Scientist: The target is a transcriptional regulatory protein from Clostridium, possibly just one domain of it: MRERIRYMRAIYSLTQKEIGNALGCAKQYITNIEKNRVNATDEKLEEILLITVKLGEAKKHGNFDEIMQELINTRKEIIEKEK

The starting binder is a nanobody, numbered sequentially along its chain: QVQLQESGGGLVQAGGSLTLSCAVSGLTFSLRAMGWFRQAPGKEREFVAAIDRDGGVTYYTDSVKGRFTISRDNAKNTVFLQMNSLKPEDTAVYYCAAAEVGEDYLSGYPDDYDYWGQGTQVTVSS

Structure prediction before any mutation:
Amino acid sequence: MRERIRYMRAIYSLTQKEIGNALGCAKQYITNIEKNRVNATDEKLEEILLITVKLGEAKKHGNFDEIMQELINTRKEIIEKEK
Amino acid sequence: QVQLQESGGGLVQAGGSLTLSCAVSGLTFSLRAMGWFRQAPGKEREFVAAIDRDGGVTYYTDSVKGRFTISRDNAKNTVFLQMNSLKPEDTAVYYCAAAEVGEDYLSGYPDDYDYWGQGTQVTVSS
Repeated sequence: MRERIRYMRAIYSLTQKEIGNALGCAKQYITNIEKNRVNATDEKLEEILLITVKLGEAKKHGNFDEIMQELINTRKEIIEKEK
Repeated sequence: QVQLQESGGGLVQAGGSLTLSCAVSGLTFSLRAMGWFRQAPGKEREFVAAIDRDGGVTYYTDSVKGRFTISRDNAKNTVFLQMNSLKPEDTAVYYCAAAEVGEDYLSGYPDDYDYWGQGTQVTVSS
């Protein structure tokens, strides 16, 4: 799974920072996962892969900024609701 | 008021097990990474384990890998440390700590944690 995340990120020309922005985490969180420095559940790895593919497809279709903002806004709404 | 309250410490023989708990109030617990640290007499506080806000990622210092397990229950605002195969060198005061909201990087540096418990003593006899 971790190799697949790195491979798909490379294919779509996405940075670790871009993935982190969509997930609400630092670049280093993504780096540590890809380099197997931390334990991650299969569910977490699938979440990261799905976000990677979603952003990658958005780049191909020219709506990356729109999709990124949508992901960020959804996360902010969840955080505000839990406050 | 923010409170992090550790419990579950005590005296245990080498090879034994303990479960530490840390109940958290006054914070948005489910939005924060949590960590466990320990401090032996005459030593600096050292990192033990960390867990991200939904429990999907964990990180351990090398000396506890395979023996200790960090977990959390966001419905109970509680983080846990299961300690198995305890050794005398695990003897320390154990602290739970909460990271800042939005800091999902699992850090081993104490300065990256904003809130700290009072600590619970774990003593492992040979």

Where do they meet?

Colleague: The nanobody's CDR2 lies along the target's loop from Val38 to Thr41 and reaches the helical residues Tyr29 and Lys44. CDR3 touches the target's Cys25 and Gln28, and CDR1 meets its Ile79 and Glu82. Every structure and binding effect here comes from computation, not experiment. Each variant is built on and compared with the best design so far, the reference.

Scientist: Does G56T/D104T reduce binding to the target?

Colleague: Yes, it is predicted to. The binder's Gly56 in CDR2 makes a backbone hydrogen bond with the target's Thr41, and its Asp104 in CDR3 rests on the target's Cys25. Threonine branches close to the backbone and could disturb either contact, but the variant has no reliable pose to show which.

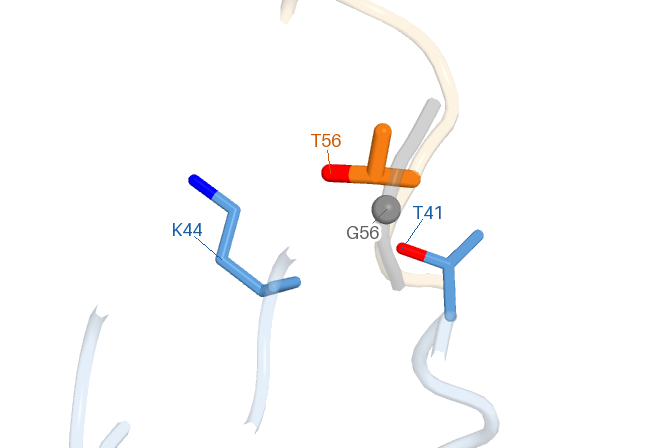
G56T near the target's Thr41 and Lys44, with the old side chain gray, the new one orange and target residues blue. Each close-up shows one of several predicted models, with close polar atoms joined by dashes; the text counts only contacts that most of the models share.

Scientist: Where does L31R/G56L stand relative to the reference?

Colleague: Behind it in predicted binding, with no dependable pose. The binder's Leu31 in CDR1 lies against the target's Ile79, a greasy partner ill suited to arginine's charge. Leucine at binder position 56, meanwhile, offers no polar group to the target's Thr41. Either could be the cost.

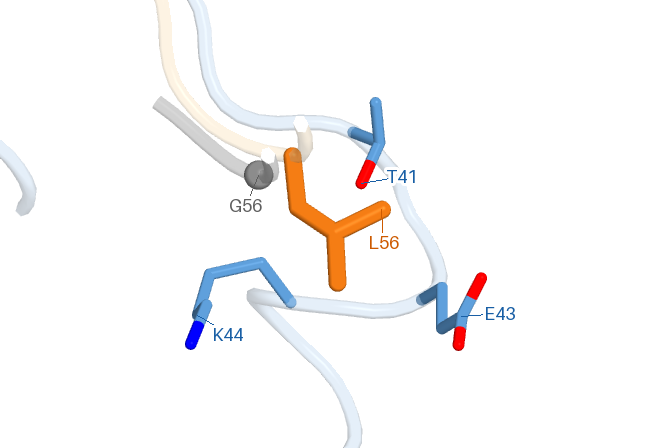
G56L beside the target's Thr41, Glu43 and Lys44.

Scientist: Explain what V57S/G102W does to binding.

Colleague: It impairs modelled binding and leaves the pose uncertain. The binder's Val57 nestles among the target's Tyr29, Val38 and Ala40, and small, polar serine probably fills that space poorly. Tryptophan also adds bulk to CDR3, where Gly102 only grazes the target's Gly24.

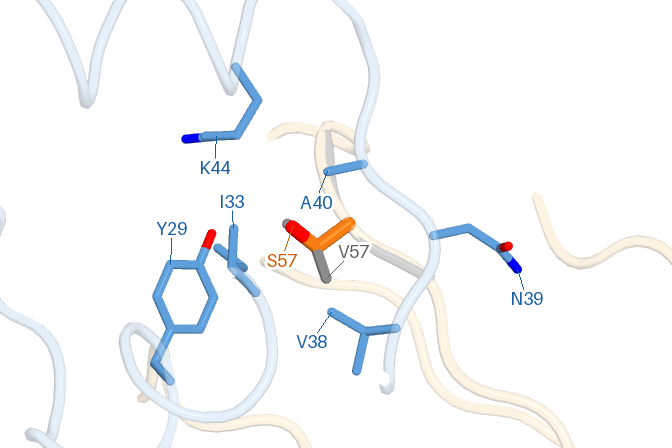
V57S laid onto the earlier pose, among the target's Tyr29, Val38 and Ala40.

Scientist: Is A99L/D104N tolerated without loss of affinity?

Colleague: Yes, and predicted affinity even improves, so this becomes the reference. The binder's Asn104 keeps aspartate's contact with the target's Cys25, adds packing on Tyr29, and forms backbone hydrogen bonds with Gly24 and Ala26. The binder's Glu103 now packs and hydrogen-bonds at that same Ala26. A neutral amide may settle against this loop more easily than a carboxylate. Binder position 99 has no lasting target contact before or after, though leucine could help by shaping CDR3.

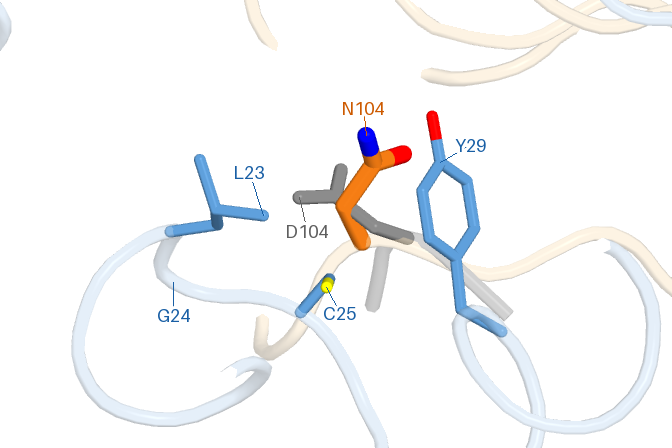
D104N with the target's Leu23, Gly24, Cys25 and Tyr29.

Scientist: What does L31I/N104D do to affinity for the target?

Colleague: It lowers predicted affinity, and no trustworthy pose emerges. Aspartate returns a charge to where the binder's Asn104 fits against the target's Gly24 to Ala26 loop. Isoleucine stays hydrophobic but changes the shape presented to the target's Ile79, so the reversal may not be solely responsible.

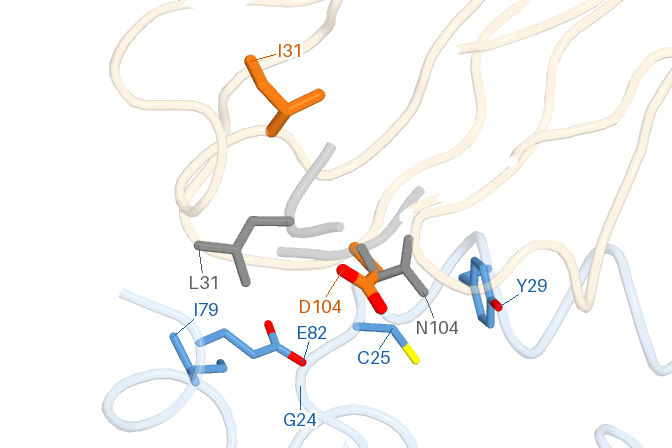
N104D and L31I with the target's Gly24, Cys25, Tyr29 and Ile79.

Scientist: Does N104D/P110D reduce binding?

Colleague: Yes, sharply in the prediction, with no settled pose. The binder's Pro110 has no steady hold on the target, but replacing it may loosen CDR3. Both variants that restore Asp104 fall behind, which suggests the target's loop prefers asparagine, although each carries another swap.

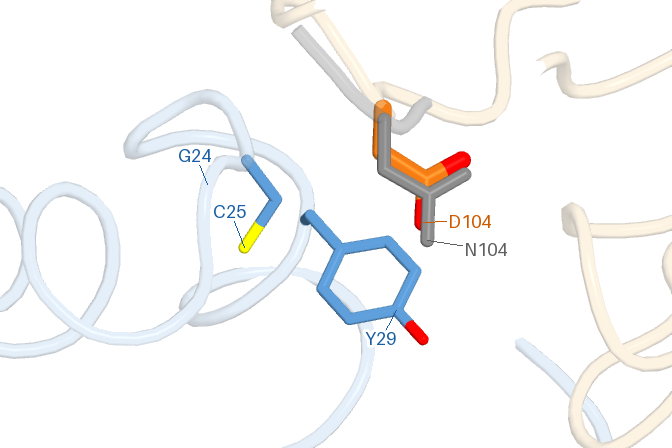
N104D near the target's Gly24, Cys25 and Tyr29.

Scientist: Where does R53L/N104Y stand against the reference?

Colleague: Far behind in computed binding. The binder's Arg53 only brushes the target's Gly24 in the reference, whereas Asn104 is closely fitted to that loop. A tyrosine ring may be too large there, but without a credible pose that remains an inference.

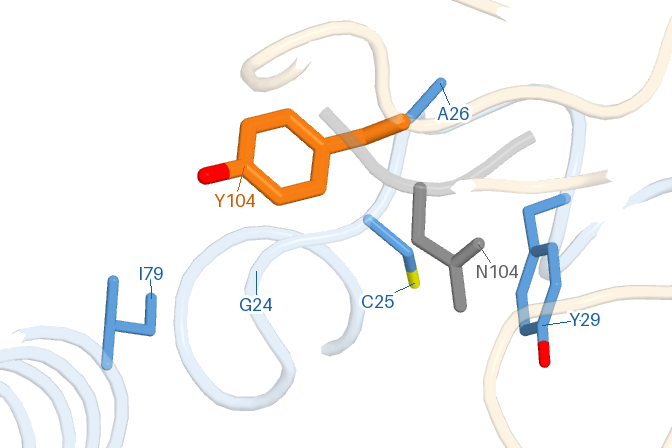
N104Y laid onto the earlier pose, with the target's Gly24, Cys25, Ala26 and Tyr29.

Scientist: Explain what S30Y/T58H does to binding.

Colleague: It greatly impairs predicted binding, and the placement becomes unreliable. The binder's Ser30 hydrogen-bonds to the target's Glu82, while its Thr58 bonds to the target's Asn39 both backbone to backbone and through a side chain. Tyrosine and histidine can form hydrogen bonds too, but their rings probably put the polar atoms in the wrong places.

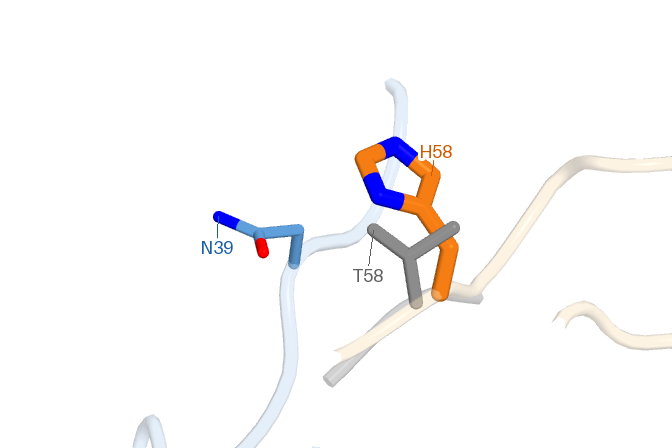
T58H beside the target's Asn39.

Scientist: Is D52Y/R53Y tolerated?

Colleague: No, much of the predicted affinity is lost, along with a clear pose. The binder's Asp52 both hydrogen-bonds to and lies against the target's Tyr29, while its Arg53 skims the target's Gly24. Adjacent aromatic rings could crowd this part of CDR2 and sacrifice the acceptor for the target's tyrosine hydroxyl.

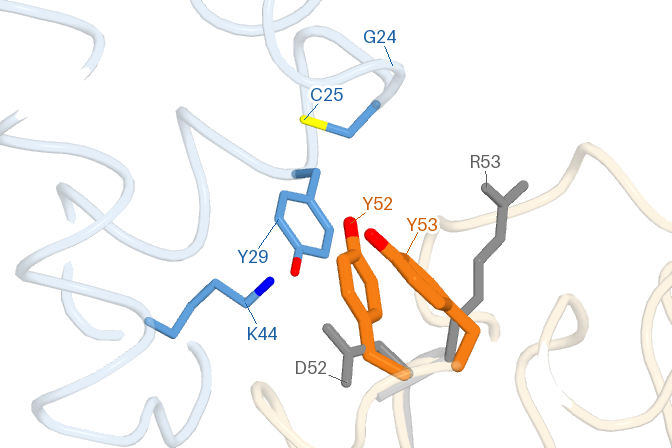
D52Y and R53Y laid onto the earlier pose, near the target's Gly24, Cys25, Tyr29 and Lys44.

Scientist: What does Y105R/Y109T do to affinity?

Colleague: It raises predicted affinity substantially, and both swaps carry forward. The binder's Arg105 only grazes the target's Ala26 and Tyr29, as tyrosine does, and position 109 has no stable contact either way. Elsewhere, the binder's Asn104 gains a hydrogen bond to the target's Tyr29, Val57 trades the target's Ala40 for Ile33, and Glu103 loses its hydrogen bond to the target's Ala26. CDR3 may be settling differently, but these contacts don't explain so large a gain.

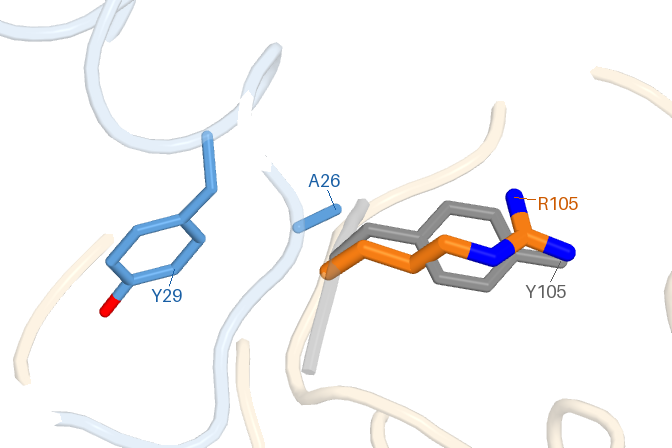
Y105R near the target's Ala26 and Tyr29.

Scientist: Does D54W/Y59E reduce binding?

Colleague: Yes, it is expected to fall steeply, and the pose is unresolved. The binder's Asp54 forms a salt bridge with the target's Lys44, despite sitting near the like-charged Glu47. Tryptophan cannot make that bridge. Glutamate also puts a charge where the binder's Tyr59 covers the target's hydrophobic Val38.

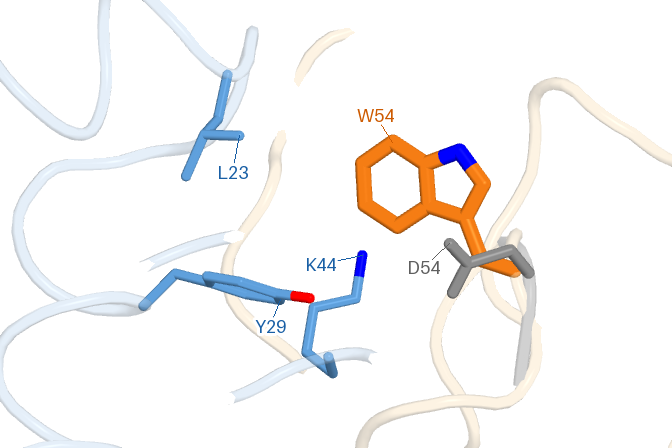
D54W laid onto the earlier pose, with the target's Leu23, Tyr29 and Lys44.

Scientist: Where does V57S/R105F stand?

Colleague: Far behind the reference in predicted binding, with no convincing pose. The binder's Val57 now sits among the target's Tyr29, Ile33 and Val38, where serine would supply less nonpolar surface. Phenylalanine also brings a ring back to binder position 105, at the fringe of the target's Ala26 and Tyr29, and may share the blame.

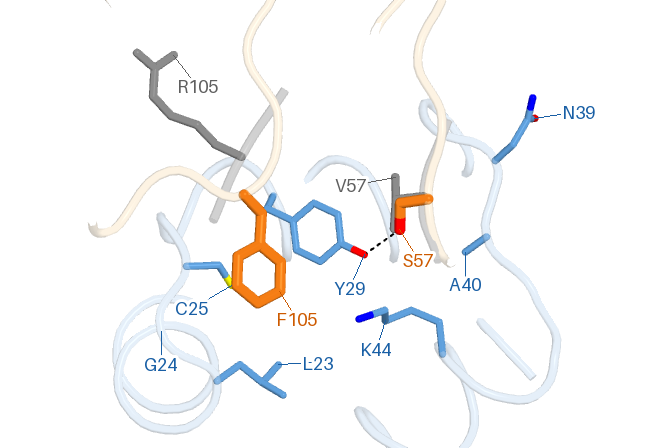
V57S and R105F with the target's Gly24, Cys25, Tyr29, Asn39 and Ala40.

Scientist: Explain what D52E/V57S does to binding.

Colleague: It severely impairs modelled binding. The binder adopts a different pose, in which neither new residue keeps steady contact. In the reference, its Asp52 and Val57 both engage the target's Tyr29, so lengthening the acid while shrinking the hydrophobe plausibly undoes the grip on that ring.

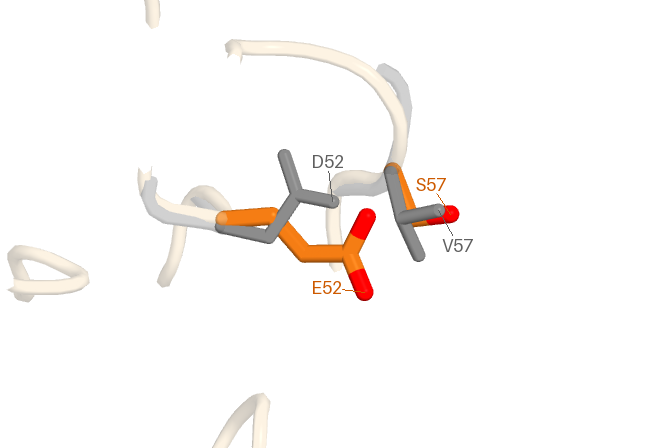
V57S and D52E, with the old binder laid onto the new pose and no target residue close enough to draw.

Scientist: Is D54E/Y59Q tolerated without loss of affinity?

Colleague: No, predicted affinity drops heavily and the pose changes. The binder's Glu54 doesn't keep the bridge to the target's Lys44, and Gln59 doesn't replace tyrosine on the target's Val38. Preserving the charge is not enough in this pair, perhaps because reach matters, or because the aromatic ring does.

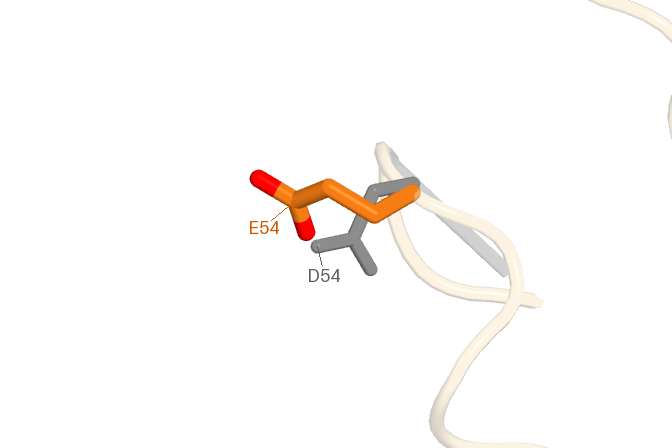
D54E, with the old binder laid onto the new pose and no target residue near enough to show.

Scientist: What does D54V/N104E do to affinity?

Colleague: It reduces computed affinity greatly, leaving no secure pose. Valine removes the binder's charge partner for the target's Lys44. Glutamate puts a longer, charged side chain where the binder's Asn104 fits against the target's Cys25 and Tyr29. Both CDR2 and CDR3 may therefore lose an anchor.

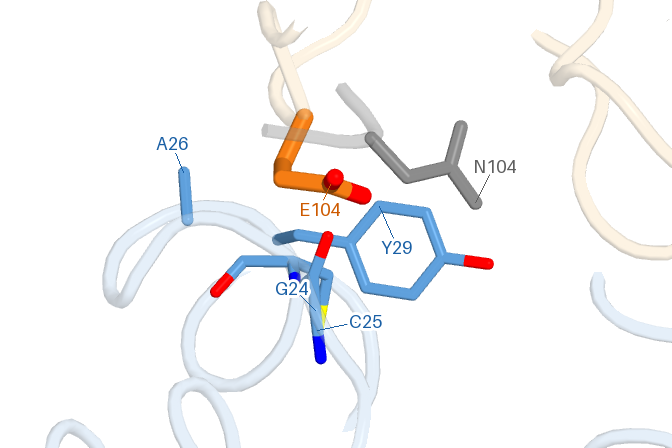
N104E laid onto the earlier pose, with the target's Gly24, Cys25, Ala26 and Tyr29.

Scientist: Does T28H/N104R reduce binding?

Colleague: Yes, by a wide predicted margin. Binder position 28 in CDR1 merely shifts a glancing contact from the target's Glu82 to Lys83. The binder's Arg104 retains none of asparagine's steady contacts. Instead, its Glu103 bonds to the backbone of the target's Ala26, and its Arg105 packs on the target's Cys25 and Tyr29. The binder's Leu31 and Asp52 also lose their packing. It looks as though CDR3 rearranges around an oversized side chain, at a cost to the other loops.

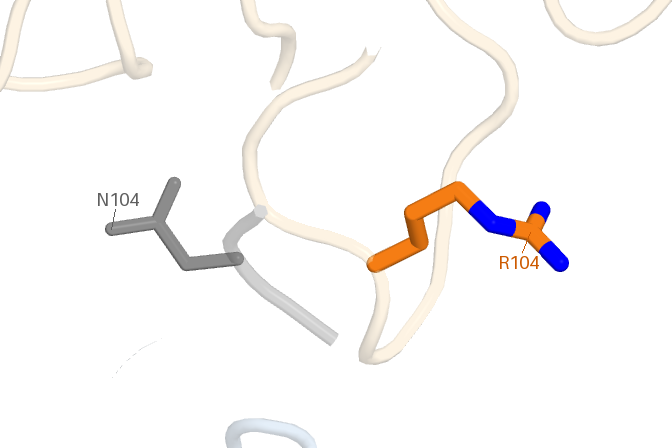
N104R, with the old binder laid onto the new pose and no target residue within drawing range.

Scientist: Where does V57S/E103D stand relative to the reference?

Colleague: Far behind in modelled binding, and its pose is uncertain. The binder's Glu103 lies across the target's Cys25 and Ala26, which a shorter aspartate may cover less well. Serine again replaces the binder's Val57. Every variant with that swap falls behind, pointing to a need for hydrophobic packing there, though it never appears alone.

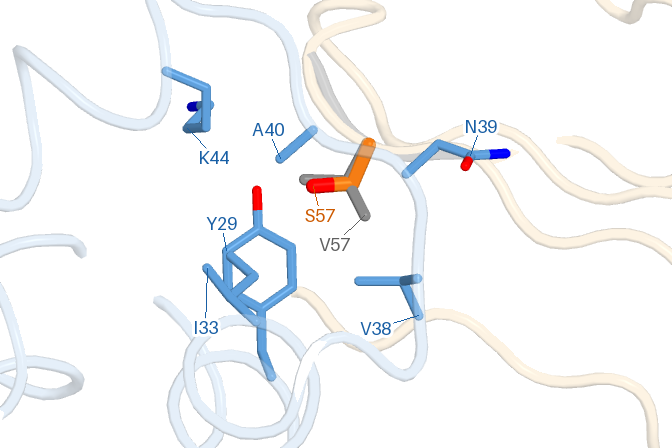
V57S laid onto the earlier pose, beside the target's Tyr29, Ile33 and Val38.

Scientist: Explain what A33S/G56H does to binding.

Colleague: It enhances predicted binding, making this the new reference. The binder's His56 keeps glycine's backbone bond to the target's Thr41, adds another hydrogen bond to it, and packs against Thr41, Glu43 and Lys44. The binder's Val57 moves from the target's Ile33 back to Ala40. So position 56 can take a side chain, and a flat, polar ring may suit these surroundings better than threonine or leucine. Binder position 33 in CDR1 makes no steady contact before or after, but serine could contribute indirectly.

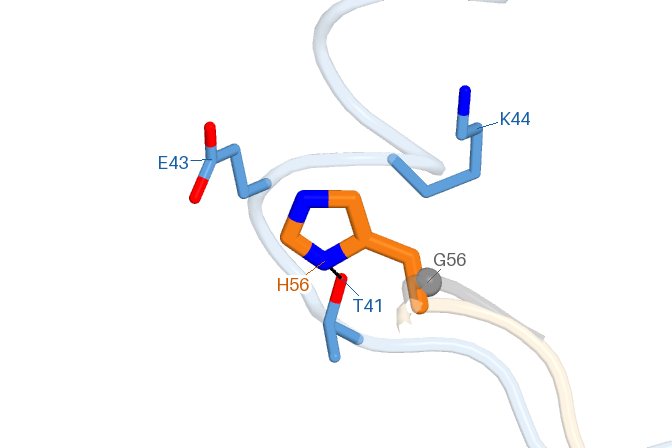
G56H against the target's Thr41, Glu43 and Lys44.

Scientist: Which design comes out best overall?

Colleague: That last variant, A33S/G56H/A99L/D104N/Y105R/Y109T relative to the start. Its predicted binding is far better, and its modelled interface is confident: QVQLQESGGGLVQAGGSLTLSCAVSGLTFSLRSMGWFRQAPGKEREFVAAIDRDGHVTYYTDSVKGRFTISRDNAKNTVFLQMNSLKPEDTAVYYCAALEVGENRLSGTPDDYDYWGQGTQVTVSS

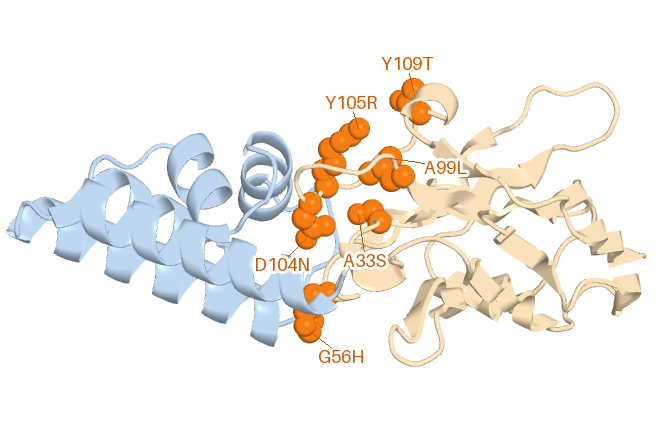
The final complex, with the target pale blue, the binder pale orange and side chains that differ from the start as orange spheres.

Scientist: What does this target want from a binder?

Colleague: The predictions favor a close fit to two target loops and to Tyr29. Along the target's Val38 to Thr41 loop, that means a polar ring at binder position 56, a compact hydrophobe at 57, threonine at 58 and an aromatic at 59. Short acids at binder positions 52 and 54 meet the target's Tyr29 and Lys44.

At the target's Gly24 to Ala26 loop, they favor a small neutral amide at binder position 104. Beside it, the binder's Glu103 reaches the target's Lys17 in a salt bridge in the final model, and Arg105 rests on the target's Ala26. In CDR1, Ser30 and Leu31 pair with the target's Glu82 and Ile79.

They disfavor serine at binder position 57, charge or bulk at 104, and disturbing the acids at 52 and 54. Since every swap comes with a partner, these preferences for single positions remain inferences.